Mutating a minibinder against a helicase-associated domain

The target is a helicase-associated domain-containing protein from Streptomycetaceae, possibly just one domain of it: MEWQRCFHLTRQHIKAGGALPMAPGEVVHQGENLGRWVRSVRLGWNKLMAVQQWLCQHVLGVQPADEDEKPPPRRSQADKWALNLASAKQYYQREGHLRVPRKHIETIVIGGGDQEERELRLGAWIGNQRSRAATLSPERIEQLSVIGMRWS

The starting binder has 91 residues: NNKNLSKKEKKEEEKRNEIIALDYIETFRDAILKQVKKAKLKEAQIIFLKMVLQMLKEEVEYLGKDNKKVRKFGEKSIKIVEKEIKKKEAQ

The predicted pose of the binder on its target:
Amino acid sequence: MEWQRCFHLTRQHIKAGGALPMAPGEVVHQGENLGRWVRSVRLGWNKLMAVQQWLCQHVLGVQPADEDEKPPPRRSQADKWALNLASAKQYYQREGHLRVPRKHIETIVIGGGDQEERELRLGAWIGNQRSRAATLSPERIEQLSVIGMRWS
Amino acid sequence: NNKNLSKKEKKEEEKRNEIIALDYIETFRDAILKQVKKAKLKEAQIIFLKMVLQMLKEEVEYLGKDNKKVRKFGEKSIKIVEKEIKKKEAQ
């Protein structure tokens, strides 16, 4: 019943003439942070049941979050690869090689509208990929090779 | 639910859940009826509203399994929606 409760309280707020709360803490009603709930609905739209999506759209006027509103996805091995590859590409574009010092940290900017800065241990990462090259897919070997990676 | 709730606290929670369930079903029913009663519905829209009606049936089954008042209101609400969809199909 927690979902139905938050839906009910949000609808009550709108019926009373309130604007749809879009940020955490905008409306706290009966112990529920309605702004946080609405934000979670918008950001997690694809995780909602179809009935929940339909009700949010047609009763509350809630729409899915735009891509530029979404935080970076939770780190997975695929996400970590993409982030480190981007940092390696940035280093290569600046330095012309991937002879990265072991302790080097490369800062990249990610996230659409937020422009979050992320510090990545690029030197350690490059060394690890070289030492375990036999475990990398042909695609990943190619991705690093085209940006200056030397495997020996 | 917390099994350590007092008898009074359990009754209060059940009453709050009943009020919320009745309002949710009423809201869901009225949202469907608003769409069904539009003057110009395409056949595809009617088919979609039947699918949304099935979603209402599933919610009523969930919310009304342990509450006779909620179940009876839900069943009545479903019949109202079914009647209006059938009227629209006949037009």

The site is formed mainly by two stretches of the target. One runs from M1 into a helix bearing Q4, R5, F7, H8 and R11. The other is helical and largely hydrophobic, presenting A50, V51, W54, L55, H58 and V59. The binder meets them with its helices 1 and 2. All structures and outcomes here come from computational predictions of the interface, not from measurements.

Round 1. Q45F changes a helix 2 glutamine that has no stable contact with the target. Predicted binding shows a loss relative to the running best, here the starting design. The phenylalanine finds no lasting partner either, so the contacts do not explain the drop.

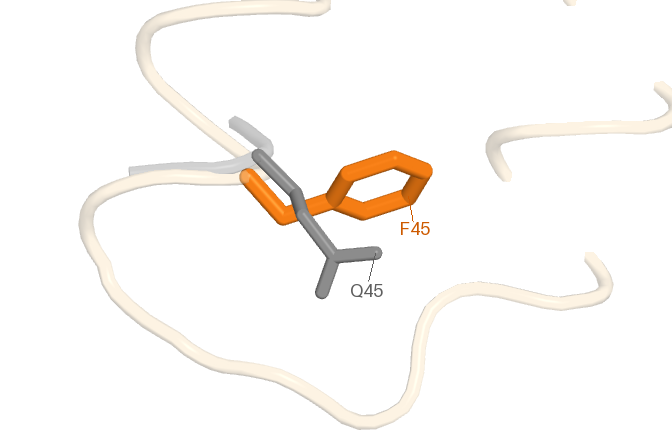
Q45F, with the old side chain gray and the new one orange; target residues, blue in close-ups, are too distant to be drawn here. The close-ups each come from a single predicted structure, whose polar contacts are dashed; the text goes by what most predictions agree on, which may be fewer bonds.

Round 2. V52L enlarges a helix 2 valine resting against target W54. The variant's predicted affinity is about maintained, and the starting design stays. Leucine meets the same tryptophan, while binder M55 loses touch with target A50.

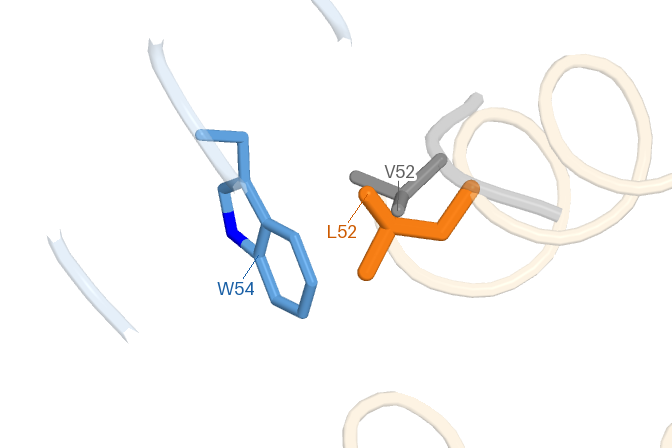
V52L beside target W54.

Round 3. I20Y/Y62L changes a helix 1 isoleucine lying against target M1, R5 and H8, and a helix 2 tyrosine grazing target M1 and Q4. This form is predicted to perform far worse than the running best. It cannot be placed reliably on the target. Tyrosine may be too bulky at position 20, though either mutation could be responsible.

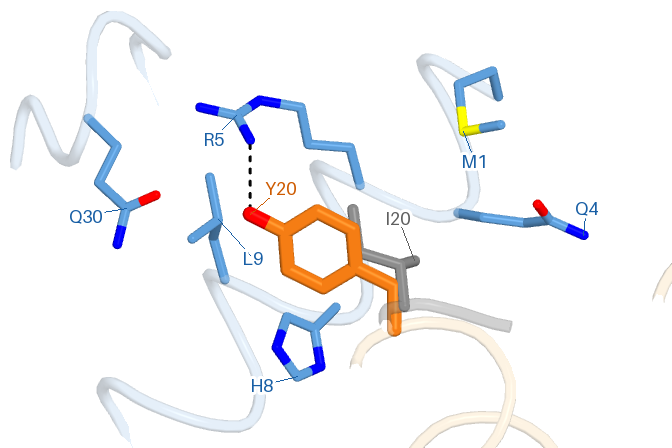
I20Y among target M1, Q4, R5 and H8.

Round 4. L49Y replaces a helix 2 leucine with no regular target partner. Once it is introduced, the binder is predicted to be neither tighter nor weaker, and the mutation is not kept. The tyrosine reaches target W54, but an extra contact evidently need not bring a benefit.

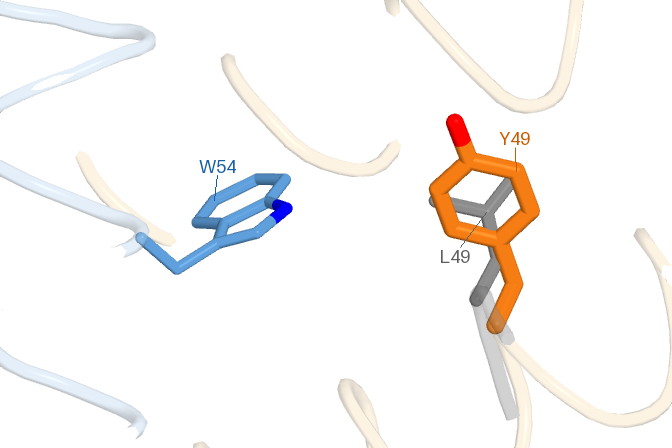
L49Y beside target W54.

Round 5. A21I/D23L alters helix 1, where A21 brushes target M1, and D23 hydrogen-bonds to target H8 and forms a salt bridge with target R11. Modelled binding shows a loss against the running best. L23 still touches H8 but makes neither polar interaction, a likely cost of removing the carboxylate. I21 settles against M1, while binder I20 loses that contact.

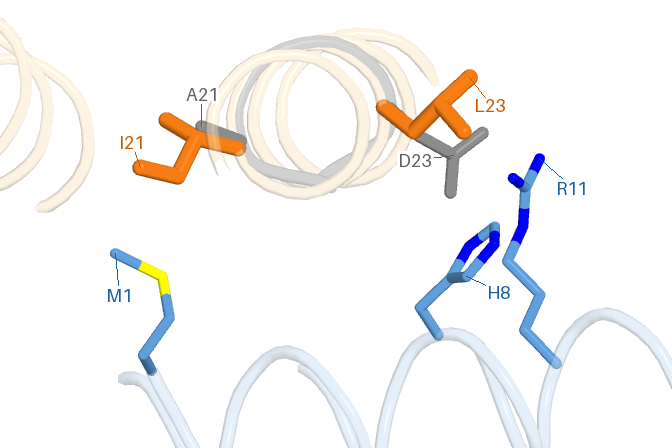
A21I/D23L with target M1, H8 and R11.

Round 6. F48Y/M51I alters helix 2, where F48 leans on target W54 and M51 has no stable target contact. Predicted affinity increases greatly, making this the running best. Y48 hydrogen-bonds to W54, while I51 stays off the target. Elsewhere, binder Q35 gains a hydrogen bond to target H58, binder M55 meets W54, and binder E59 trades its hydrogen bond to target Q4 for contact with target V51. Tyrosine's hydroxyl is a plausible source of the gain, since it adds a polar partner while preserving the ring, but neither mutation is tested alone.

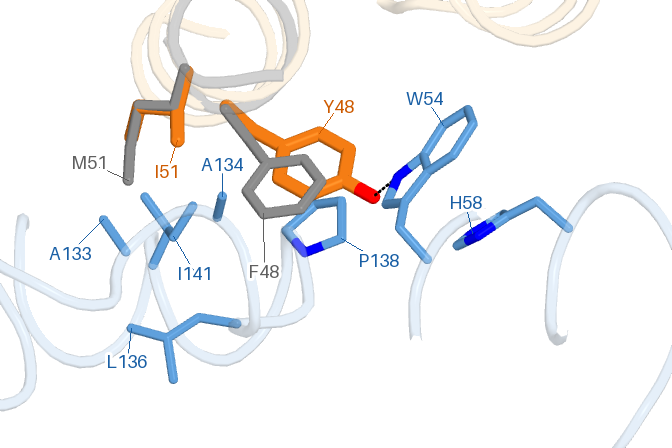
F48Y/M51I near target W54, H58 and A134, with the old binder laid onto the new pose.

Round 7. D23R/Q35R replaces the aspartate paired with target H8 and R11, and the helix 1 glutamine bonded to target H58. This form is predicted to perform far worse than the running best. R35 keeps the H58 bond and lies against target W54, but R23 merely touches H8. Putting a positive charge near R11, in place of a salt bridge, probably hurts.

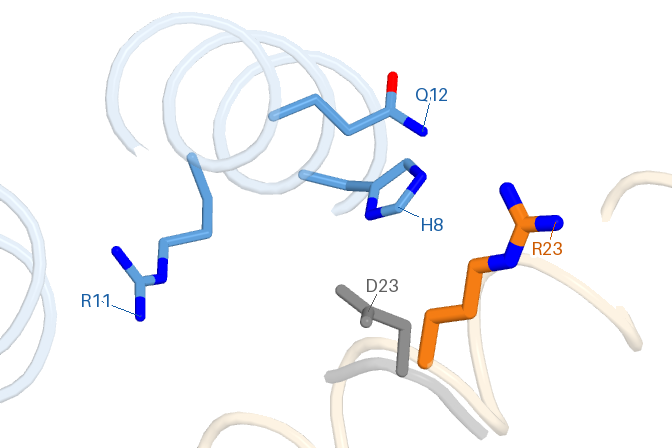
D23R with target H8, R11 and Q12.

Round 8. I32N/Q35L changes a helix 1 isoleucine skimming target W54, along with the glutamine bonded to target H58. With both introduced, the binder is predicted to become much weaker. The pose shifts: N32 meets target V51, and L35 lies against target A50, V51, W54 and P138. Other contacts appear too, but binder Y24 leaves target F7 and L55, and binder T27 loses its hydrogen bond to target R11. The new packing apparently cannot repay those losses.

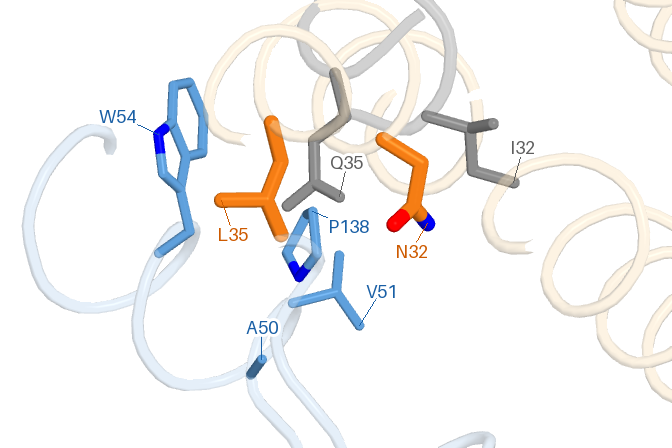
I32N/Q35L with target A50, V51, W54 and P138, the old binder laid onto the new pose.

Round 9. A31D/Q45D puts aspartates at helix 1's A31, which sits against target W54, and at Q45, which lacks a steady partner. Computed binding shows a large loss relative to the running best. No dependable pose emerges. Burying a charge against the tryptophan could be costly, although Q45D may contribute.

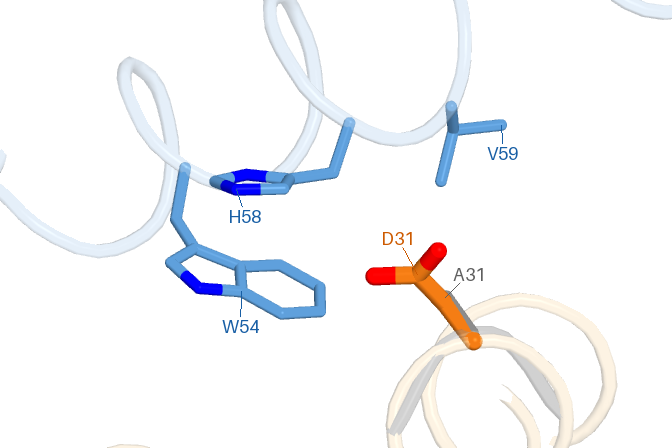
A31D near target W54, H58 and V59, with the variant laid onto the earlier pose.

Round 10. A31G/E59D trims both the alanine against target W54 and the helix 2 glutamate against target V51. Predicted affinity decreases sharply. The binder's placement becomes uncertain. Glycine removes a packing methyl group and can loosen a helix, but this pair cannot separate that effect from the shorter acid's.

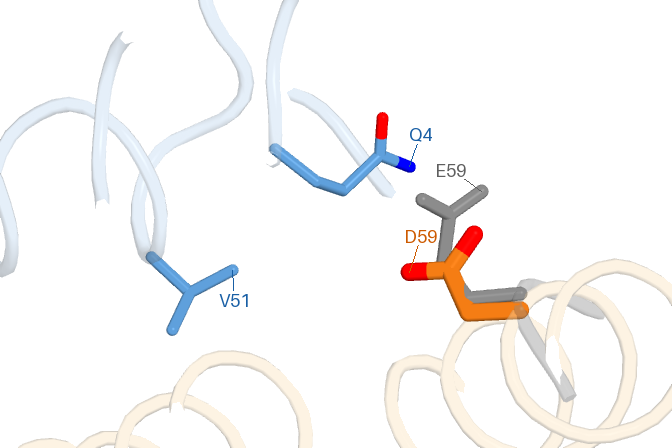
E59D, one of the paired mutations, with target Q4 and V51.

Round 11. E59D alone shortens the glutamate touching target V51. This form is predicted to perform far worse than the running best. Again there is no reliable pose, so E59D could account for the previous loss by itself. The charge is unchanged, which suggests that the position depends on side-chain reach or on glutamate's greater preference for helices.

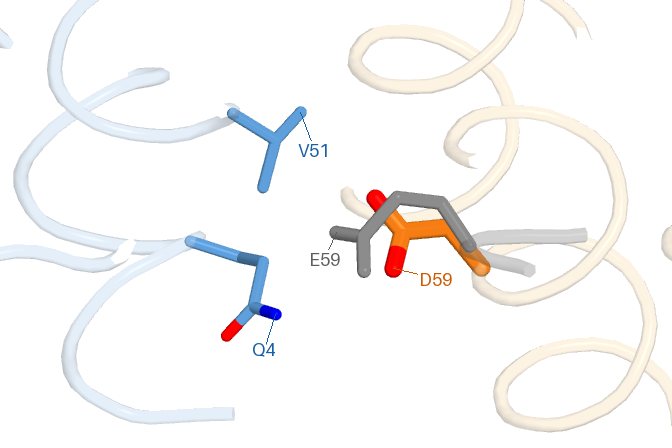
E59D with target Q4 and V51.

Round 12. V52L returns, now alongside Y48 and I51, replacing the valine against target W54. Once it is introduced, the binder is predicted to be tighter, and it becomes the running best. L52 keeps the W54 contact, while binder Q35 exchanges its hydrogen bond to target H58 for packing against W54. The same mutation was neutral in round 2, so leucine's extra bulk seems useful only in the surroundings created by F48Y/M51I.

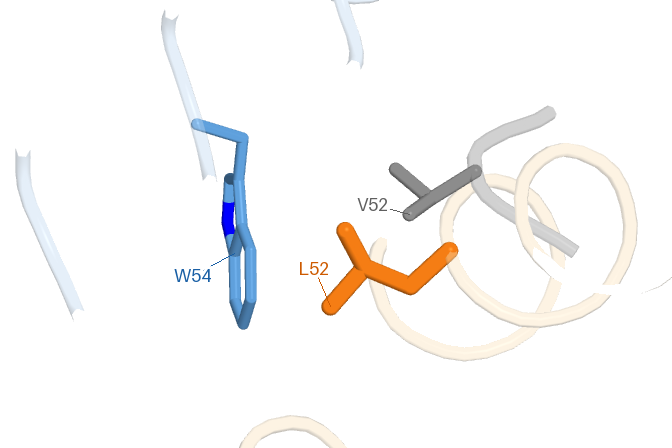
V52L next to target W54.

Round 13. I20N/I32W replaces the isoleucine nestled among target M1, Q4, R5 and H8, and the one grazing target W54. Predicted binding shows a large loss against the running best. The complex has no trustworthy arrangement. Asparagine may give up needed hydrophobic packing, tryptophan may crowd the interface, or both.

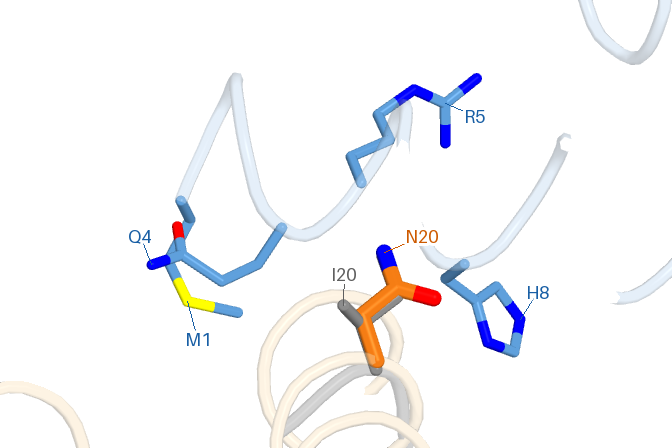
I20N among target M1, Q4, R5 and H8, with the variant laid onto the earlier pose.

Round 14. A44S/E59Q changes a helix 2 alanine with no stable target contact, and the glutamate against target V51. Predicted affinity is roughly maintained, and neither mutation is kept. S44 reaches target E142 and Q59 still meets V51. Binder Y24 gains target W3, while binder M55 loses target A50. Set beside E59D, this suggests that length matters more than charge at binder position 59.

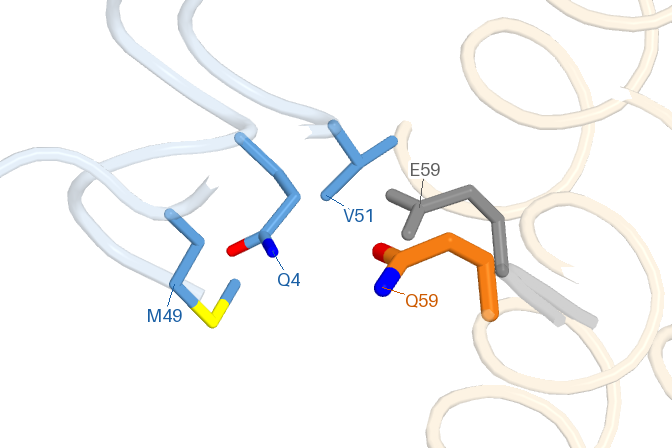
E59Q with target Q4, M49 and V51.

Round 15. D23E lengthens the aspartate engaging target H8 and R11. This form is predicted to perform worse than the running best. Glutamate preserves the packing and hydrogen bond with H8 but loses the R11 salt bridge. The shorter side chain probably positions its charge to serve both partners.

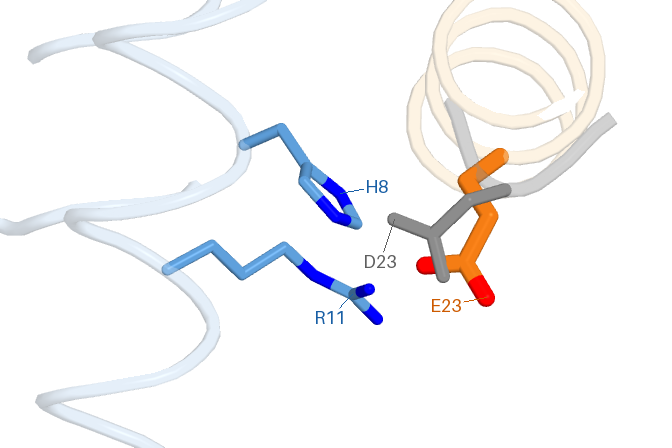
D23E with target H8 and R11.

Round 16. F28L/L52E changes a helix 1 phenylalanine spanning target V51, W54 and L55, and the leucine against W54. With both introduced, the binder is predicted to become much weaker. No convincing bound position is found. A smaller side chain and a new charge both seem ill suited to this hydrophobic patch, though their effects are not separated.

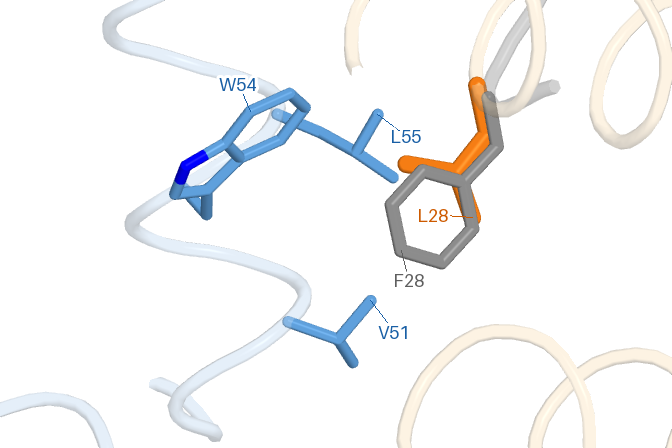
F28L near target V51, W54 and L55, with the variant laid onto the earlier pose.

The best design overall comes from round 12 and carries F48Y/M51I/V52L. Its interface is modelled with confidence, and it is predicted to bind far better than the start: NNKNLSKKEKKEEEKRNEIIALDYIETFRDAILKQVKKAKLKEAQIIYLKILLQMLKEEVEYLGKDNKKVRKFGEKSIKIVEKEIKKKEAQ

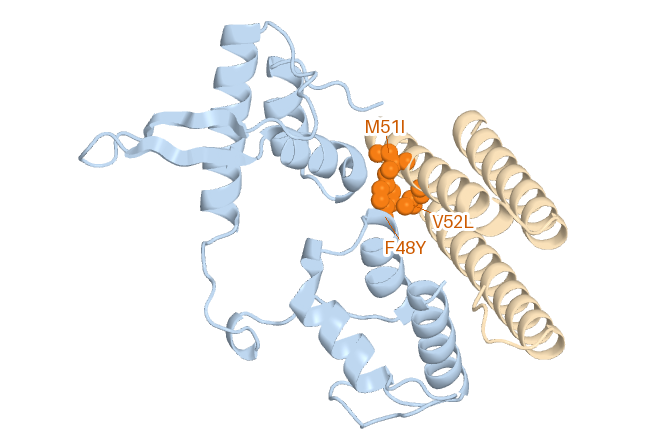
The final complex, with the target pale blue, the binder pale orange and side chains that differ from the start as orange spheres.

The predictions favor a binder that surrounds target W54 with uncharged side chains: aromatic F28, small A31, Q35, hydrophobic L52 and hydrogen-bonding Y48, the last tested only together with I51. Nearby, target V51 is met by binder M55 and a long side chain at position 59, either glutamate or, apparently, glutamine. Along the target's first helix, they favor hydrophobic I20, aromatic Y24, T27 bonded to target R11, and specifically aspartate at 23 to engage both target H8 and R11.

They argue against shortening binder position 59 to aspartate or giving up the salt bridge at 23. On the less certain evidence of paired mutations, they also discourage acids at 31 or 52, bulky or polar replacements at 20, and extra packing that pulls Y24 and T27 away from their partners.